Nanobody variants against a fungal glutathione peroxidase

The starting design is a 117-residue nanobody that sits on a patch made mostly of loops on a glutathione peroxidase from leotiomyceta. All structures and effects on binding here are computed, not measured.

Target sequence: MAACKESPFYNFKVLDRNGREYPLSSTKGKVVLVVNTASKCSFTAQYQGLEDIYRQLREQYEEGFVILGFPCNQFLRQEPGSNDEIQSFCQLNYGVTFPVLAKVNVNGGQTAPIYRWLKKQKRESLGCRRITWNFTKFVIDRHGRVRSRWSPTRKPENLEAHLVELLKEH

Starting nanobody: EVQLVESGGGLVQPGRSLTLSCAASGFTSSLQSVGWYRQAPGKQRELVAAIYRSYAGYADSVKGRFTISRDNAKNSIYLQMNSLRPEDTALYYCAAQTPDDTDDMYWGQGTQVTVSS

Here is the predicted structure of the unmutated complex.
Amino acid sequence: MAACKESPFYNFKVLDRNGREYPLSSTKGKVVLVVNTASKCSFTAQYQGLEDIYRQLREQYEEGFVILGFPCNQFLRQEPGSNDEIQSFCQLNYGVTFPVLAKVNVNGGQTAPIYRWLKKQKRESLGCRRITWNFTKFVIDRHGRVRSRWSPTRKPENLEAHLVELLKEH
Amino acid sequence: EVQLVESGGGLVQPGRSLTLSCAASGFTSSLQSVGWYRQAPGKQRELVAAIYRSYAGYADSVKGRFTISRDNAKNSIYLQMNSLRPEDTALYYCAAQTPDDTDDMYWGQGTQVTVSS
Repeated sequence: MAACKESPFYNFKVLDRNGREYPLSSTKGKVVLVVNTASKCSFTAQYQGLEDIYRQLREQYEEGFVILGFPCNQFLRQEPGSNDEIQSFCQLNYGVTFPVLAKVNVNGGQTAPIYRWLKKQKRESLGCRRITWNFTKFVIDRHGRVRSRWSPTRKPENLEAHLVELLKEH
Repeated sequence: EVQLVESGGGLVQPGRSLTLSCAASGFTSSLQSVGWYRQAPGKQRELVAAIYRSYAGYADSVKGRFTISRDNAKNSIYLQMNSLRPEDTALYYCAAQTPDDTDDMYWGQGTQVTVSS
């Protein structure tokens, strides 16, 4: 088998809040935390932990860390709003400064290609590939490799040591 | 065939309590998540409470007054509604999703709750 030269992660097309391409190539060399999100979930308070760790790690590692939020309405329709409403919610309630992208599907026949790929890279602790709920986390290292996947119940602040470990890698 | 059947609605005075029940049948896999929604006349259906595994969440308008629970042995979902207000008047729907299909929600037919003096 030939060694992989560049991760497929950087070539997936994802859209920002305005429907324009968000260039995943801009994340090359960075540790990336990918999270599917919702504004009407019991876990929505995790936005606070996400923003806190984003600010903290950006202060220490500058442009070496990025969080990508992917709003998703598939779990009890807990993200029904437009991209504009979602942006306003994130900013007004949690002061979110990391990119929150256009809404996507993460399961089923209309799953976004990036999520189809992420699910093949890592399963949850019980072996499930399917995204199980709002606020499932994937951690991508500086070379675009999926290093870990964390269940919805895992709070963002509990990821800090793992993220720092990957940020210290080349 | 899959069914969700609500019961327990009725006419109550402000400040009183009601318990809604939802009986689930015909599902071939466990319910991943369950919730209660309501629709007041002329308004859109809104989420009231949801439970995923052991984690419950509530709309701001009902926090501290309503409690969602489930009994997996009976395939039943409950909504305990305390300190009811006229603005809680609505048709209340049970909803559920299975791990196999998150593109669709299963809905009951609804049970009416009317809070009036």

Numbering runs sequentially along each chain, not by an antibody scheme. In the binder's CDR2, Tyr52 and Tyr55 meet target Phe43, while CDR1 Ser33 rests against target Leu76 and Trp133. CDR3 and the framework residues Tyr37 and Leu47 hold the target loop from Gln74 to Gln78. Each variant is made from, and compared with, the best design so far, called the reference.

What does Y52W do, where binder Tyr52 touches target Phe43 and Trp133? It comes out ahead in the prediction and becomes the reference. Trp52 keeps both partners, reaches target Thr132, Pro152 and Thr153, and hydrogen-bonds to the Thr132 backbone, while binder Pro99 settles against target Arg130. The larger ring probably covers this largely nonpolar surface more fully.

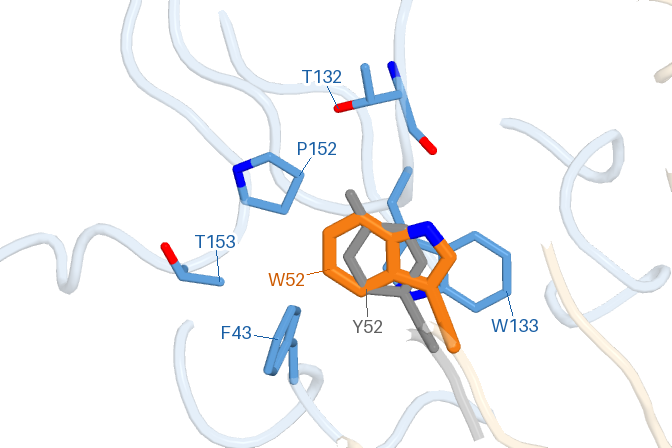
Y52W beside target Phe43, Thr132 and Trp133, with the old side chain gray, the new one orange and target residues blue. Dashes in these pictures mark polar contacts in a single prediction; some don't hold up in repeat predictions, and the text doesn't count them.

How does G35R fare, given that binder Gly35 only grazes target Leu76? It is predicted to destabilize the complex severely. No reliable pose emerges, but a long, charged side chain may simply find no room there.

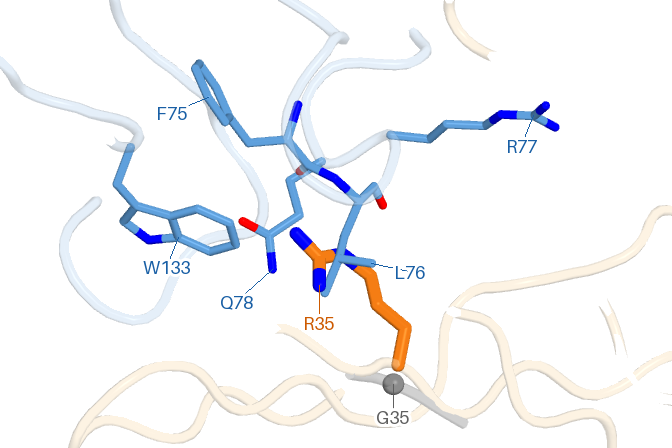
G35R laid onto the reference pose, near target Leu76 and Trp133.

What follows from T102Y in CDR3, where Thr102 lies against target Gln74 and Phe75? The mutation is predicted to be neutral and is not kept. Tyr102 touches target Phe75, Asn107 and Arg130 and hydrogen-bonds to that arginine, but binder Gln32 and Pro99 lose their own bonds to it. The changes may cancel.

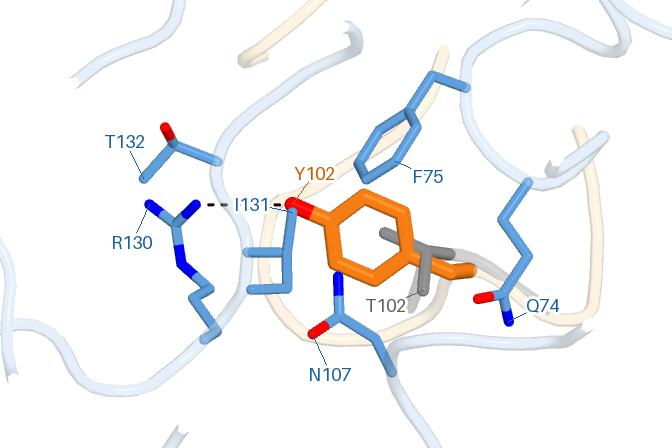
T102Y with target Phe75, Asn107 and Arg130.

And P99S, where binder Pro99 meets target Arg130 through both packing and a backbone hydrogen bond? This is a predicted loss. Ser99 keeps the bond but gives up the packing, so the proline ring probably contributes through contact, or by stiffening CDR3.

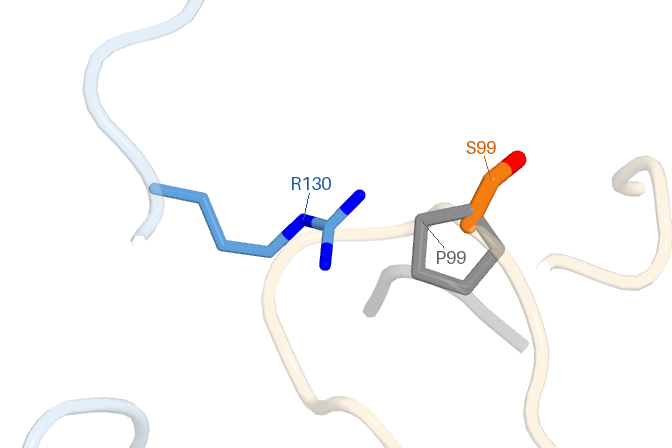
P99S beside target Arg130.

What happens with Y55G/A56V, where binder Tyr55 leans on target Phe43 and Thr153 and binder Ala56 brushes target Ser42? The variant comes out far behind in the prediction and cannot be placed with confidence. Removing the aromatic ring is a plausible cause, although the two mutations are not separated.

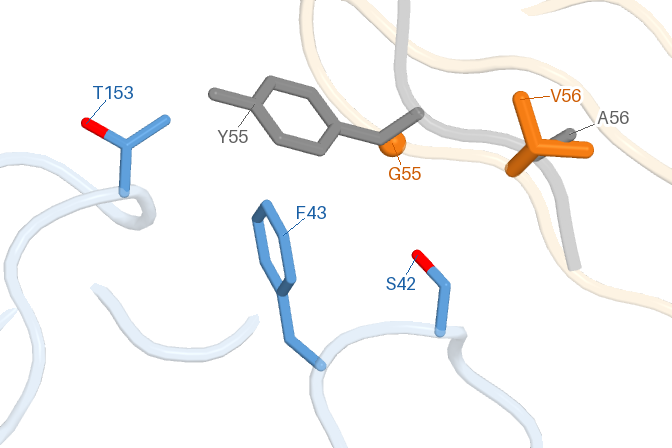
Y55G/A56V laid onto the reference pose, with target Ser42, Phe43 and Thr153.

What about G57N, at a CDR2 glycine that scarcely reaches target Ser42? It is predicted to be beneficial and joins Trp52 in the reference. Asn57 hydrogen-bonds to the backbone of target Lys40 and lies against Cys41 and Ser42. Engaging this loop apparently outweighs a lost bond between binder Gln32 and target Arg130.

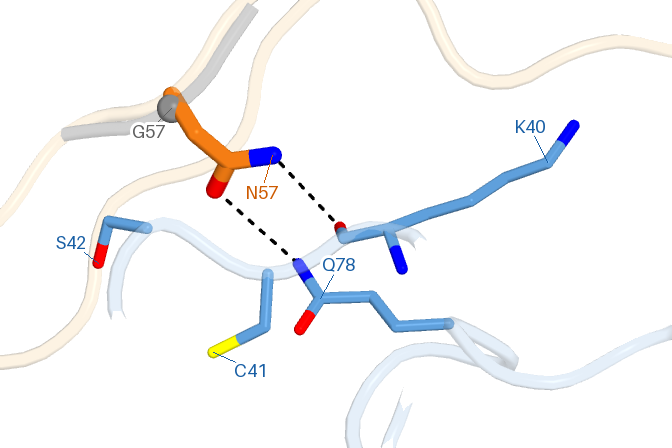
G57N with target Lys40, Cys41 and Ser42.

How does Q32W/W52Q compare? Binder Gln32 lightly touches target Phe75, Arg130, Thr132 and Trp133, while binder Trp52 covers the patch around target Phe43 and Trp133. The pair is expected to hurt badly, and no dependable pose results. Losing the ring at 52, crowding at 32, or both could be responsible.

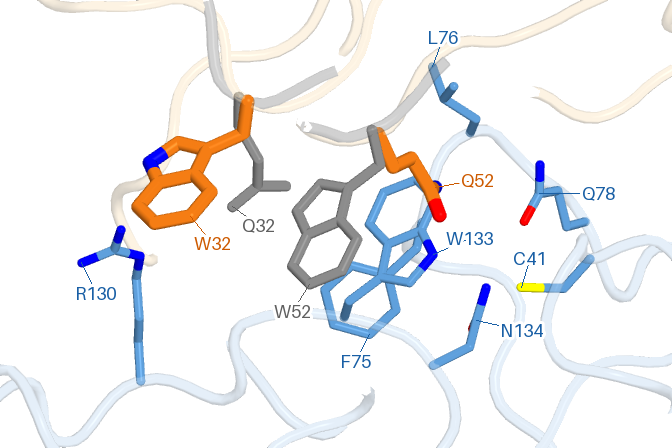
Q32W/W52Q laid onto the reference pose, near target Phe75, Arg130 and Trp133.

What does W52R/P99A do, replacing the same tryptophan and the proline that rests on target Arg130? The predicted loss is large, and the binder's position is uncertain. Each mutation removes a ring that contacts the target, and arginine brings charge to a mostly nonpolar patch, so both may contribute.

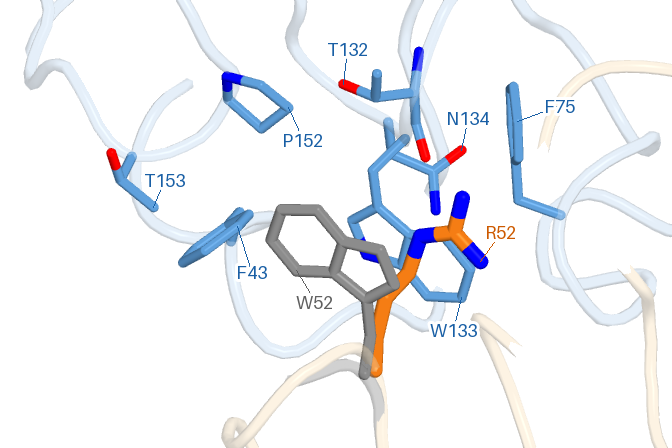
W52R laid onto the reference pose, near target Phe43, Trp133 and Pro152.

What is the effect of A50E, where binder Ala50 has only faint contact with target Leu76 and Gln78? It is predicted to be strongly deleterious. There is no trustworthy pose to inspect, but burying a carboxylate beside a leucine would probably be costly.

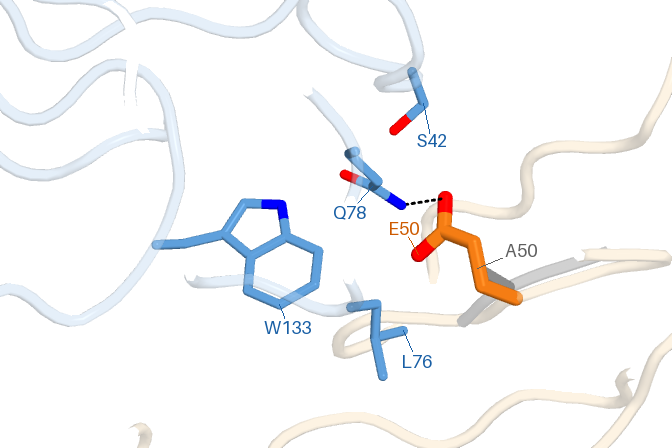
A50E with target Leu76, Gln78 and Trp133.

What comes of Y55N/A56Q, at the tyrosine touching target Phe43 and Thr153 and the alanine near target Ser42? It falls far behind in the prediction. Asn55 still meets Phe43 but loses Thr153, and Gln56 makes no more contact than alanine. This suggests that the tyrosine's broad surface matters, though an effect of position 56 cannot be excluded.

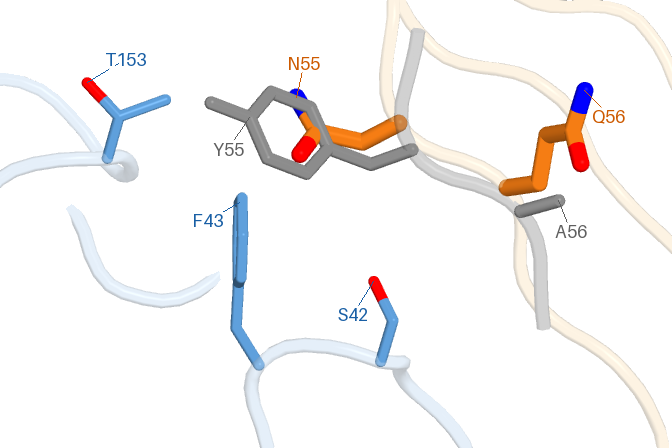
Y55N/A56Q with target Ser42, Phe43 and Thr153.

How does T102H fare, now that binder Thr102 only skims target Gln74 and Asn107? The prediction is essentially unchanged, and the reference stays. His102 lies against target Asn107 and Gly108, but as with tyrosine, new contacts from this position bring no clear predicted benefit.

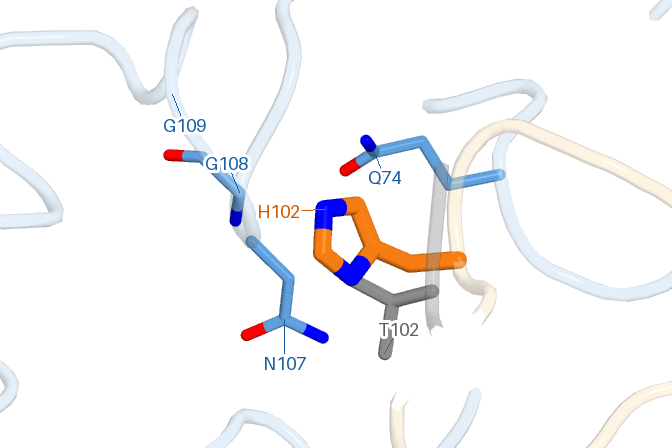
T102H with target Gln74, Asn107 and Gly108.

And S33E, where binder Ser33 nestles against target Leu76 and Trp133? It is predicted to destabilize the complex. Glu33 retains Trp133 but loses Leu76, perhaps because a longer, charged side chain fits poorly between two hydrophobic residues.

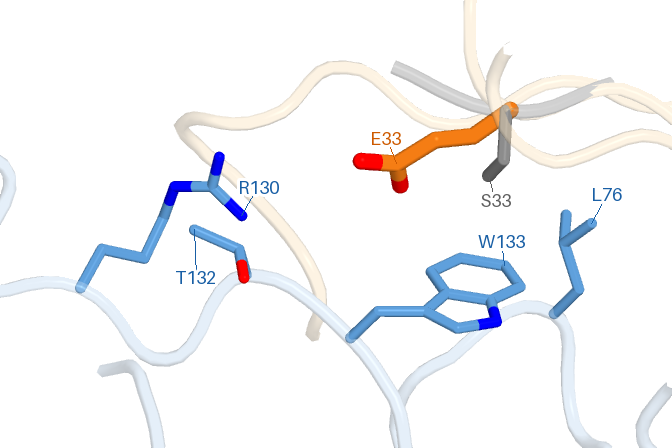
S33E with target Leu76 and Trp133.

What does Y55R do alone, at the ring that contacts target Phe43 and Thr153? It brings a large predicted loss and leaves no well-defined pose. With binder Ala56 untouched, the effect belongs to position 55. A flexible, charged chain apparently cannot stand in for an aromatic ring against Phe43.

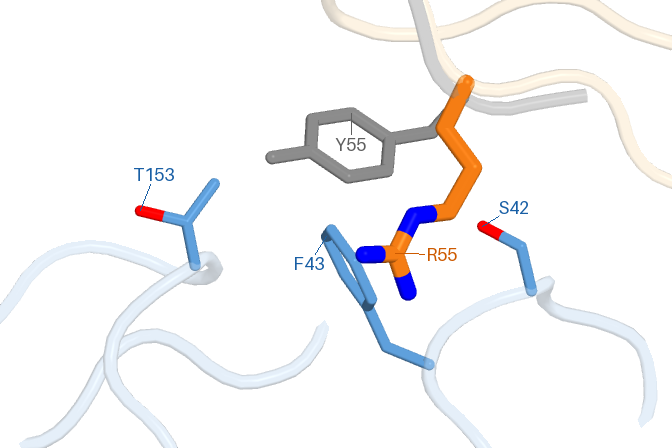
Y55R laid onto the reference pose, with target Ser42, Phe43 and Thr153.

What happens with L31I, at a CDR1 leucine that has no consistent target contact? It is a predicted gain and is carried forward. Ile31 makes no steady contact either, while binder Gln32 regains its hydrogen bond to target Arg130 and binder Trp52 loses its packing against target Thr132. The contacts do not clearly explain the result, which may reflect a shift in loop shape.

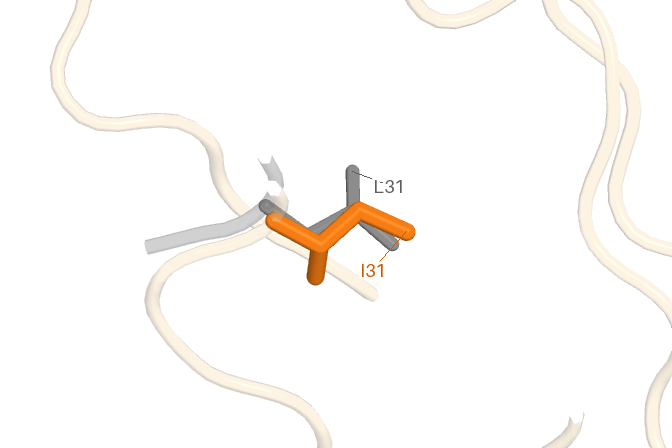
L31I, with no target residue close enough to be drawn.

How does S33G/I51F compare, where binder Ser33 touches target Leu76 and Trp133 and binder Ile51 just reaches Leu76? It comes out level in the prediction and is not adopted. Gly33 has only slight contact with those residues, and Phe51 adds nothing new. The serine side chain may be dispensable, unless the two mutations offset each other.

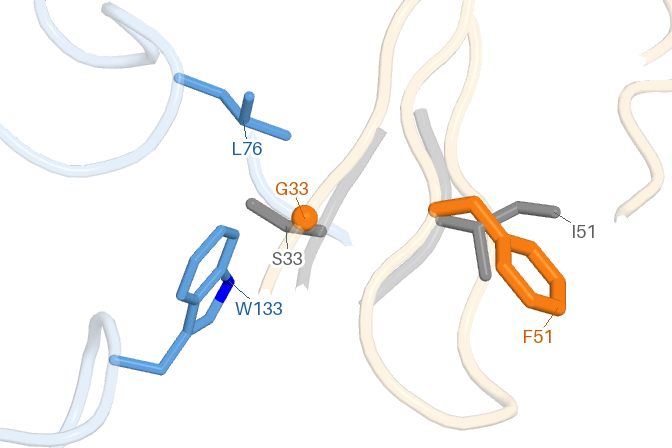
S33G/I51F with target Leu76 and Trp133.

What follows from Q97D? Binder Gln97 hydrogen-bonds to the backbone of target Gln74 and Leu76 and lies against Phe75 and Leu76. The mutation is expected to hurt greatly, and no convincing pose is found. Aspartate is shorter, charged and has no side-chain hydrogen bond donor, so it probably cannot reproduce the amide's hold on this backbone.

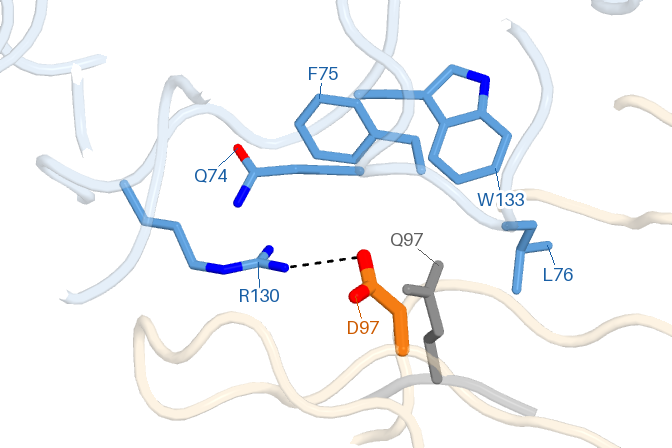
Q97D laid onto the reference pose, with target Gln74, Phe75 and Leu76.

What about Q32Y, where binder Gln32 hydrogen-bonds to target Arg130? It is predicted to be neutral, so glutamine stays. Tyr32 also bonds to Arg130 and adds packing against it and target Trp133, but binder Pro99 loses its backbone bond to the arginine. Once more, contacts around Arg130 seem to trade off.

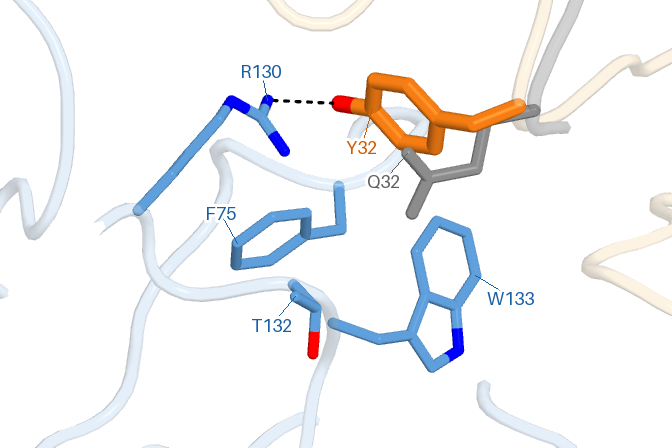
Q32Y with target Arg130 and Trp133.

What does Q32D/N57F do, where binder Gln32 bonds to target Arg130 and binder Asn57 engages the target loop from Lys40 to Ser42? The pair is predicted to stabilize the complex and is kept. Both residues' hydrogen bonds disappear: Asp32 only grazes target Arg130 and Thr132, while Phe57 spreads across Lys40, Cys41 and Ser42. Broader packing at 57 or a negative charge near Arg130 could explain the result, but neither mutation is tested alone.

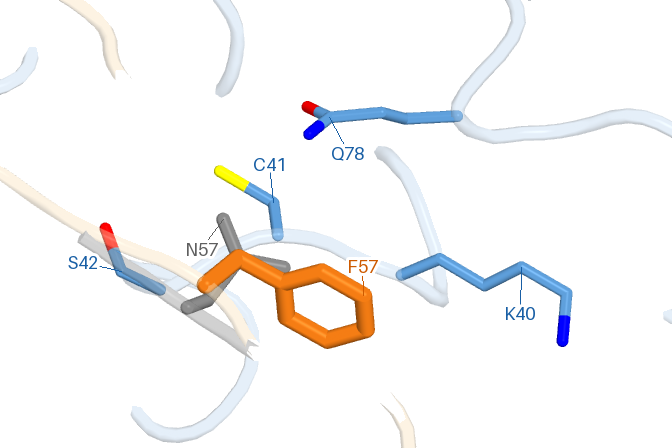
N57F with target Lys40, Cys41 and Ser42.

The best design overall is L31I/Q32D/Y52W/G57F, which comes out far ahead of the start in the prediction and has a confidently modelled interface.

Final nanobody: EVQLVESGGGLVQPGRSLTLSCAASGFTSSIDSVGWYRQAPGKQRELVAAIWRSYAFYADSVKGRFTISRDNAKNSIYLQMNSLRPEDTALYYCAAQTPDDTDDMYWGQGTQVTVSS

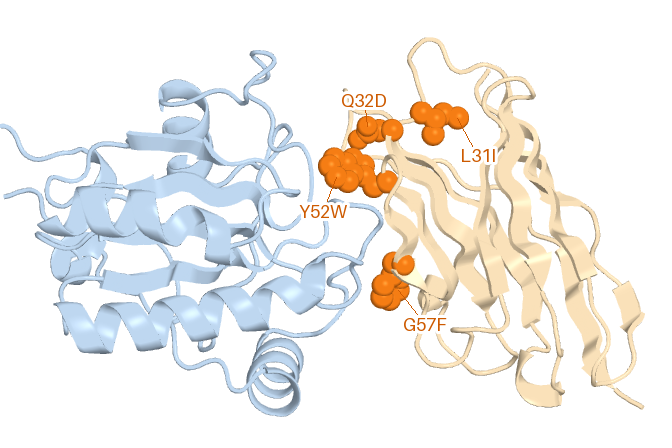
The final complex, with the target pale blue, the binder pale orange and the side chains that differ from the start as orange spheres.

Against this target, the predictions favor an aromatic CDR2: tryptophan at 52 over target Phe43 and Trp133, and tyrosine at 55 against target Phe43 and Thr153. Binder position 57 does better with a side chain that reaches the target's Lys40 to Ser42 loop, either asparagine or, alongside binder Asp32, phenylalanine. In CDR3 they favor Gln97, whose amide holds the target backbone at Gln74 and Leu76, and Pro99 beside target Arg130. Binder Tyr37, Leu47, Asp103 and Met105 also line the interface but are not varied.

Elsewhere in the binder, isoleucine is preferred to leucine at 31, while positions 32 and 102 tolerate several side chains. The predictions argue against long, charged residues at the small positions 33, 35 and 50 near target Leu76, against aspartate at 97, and against giving up the aromatic rings that face target Phe43.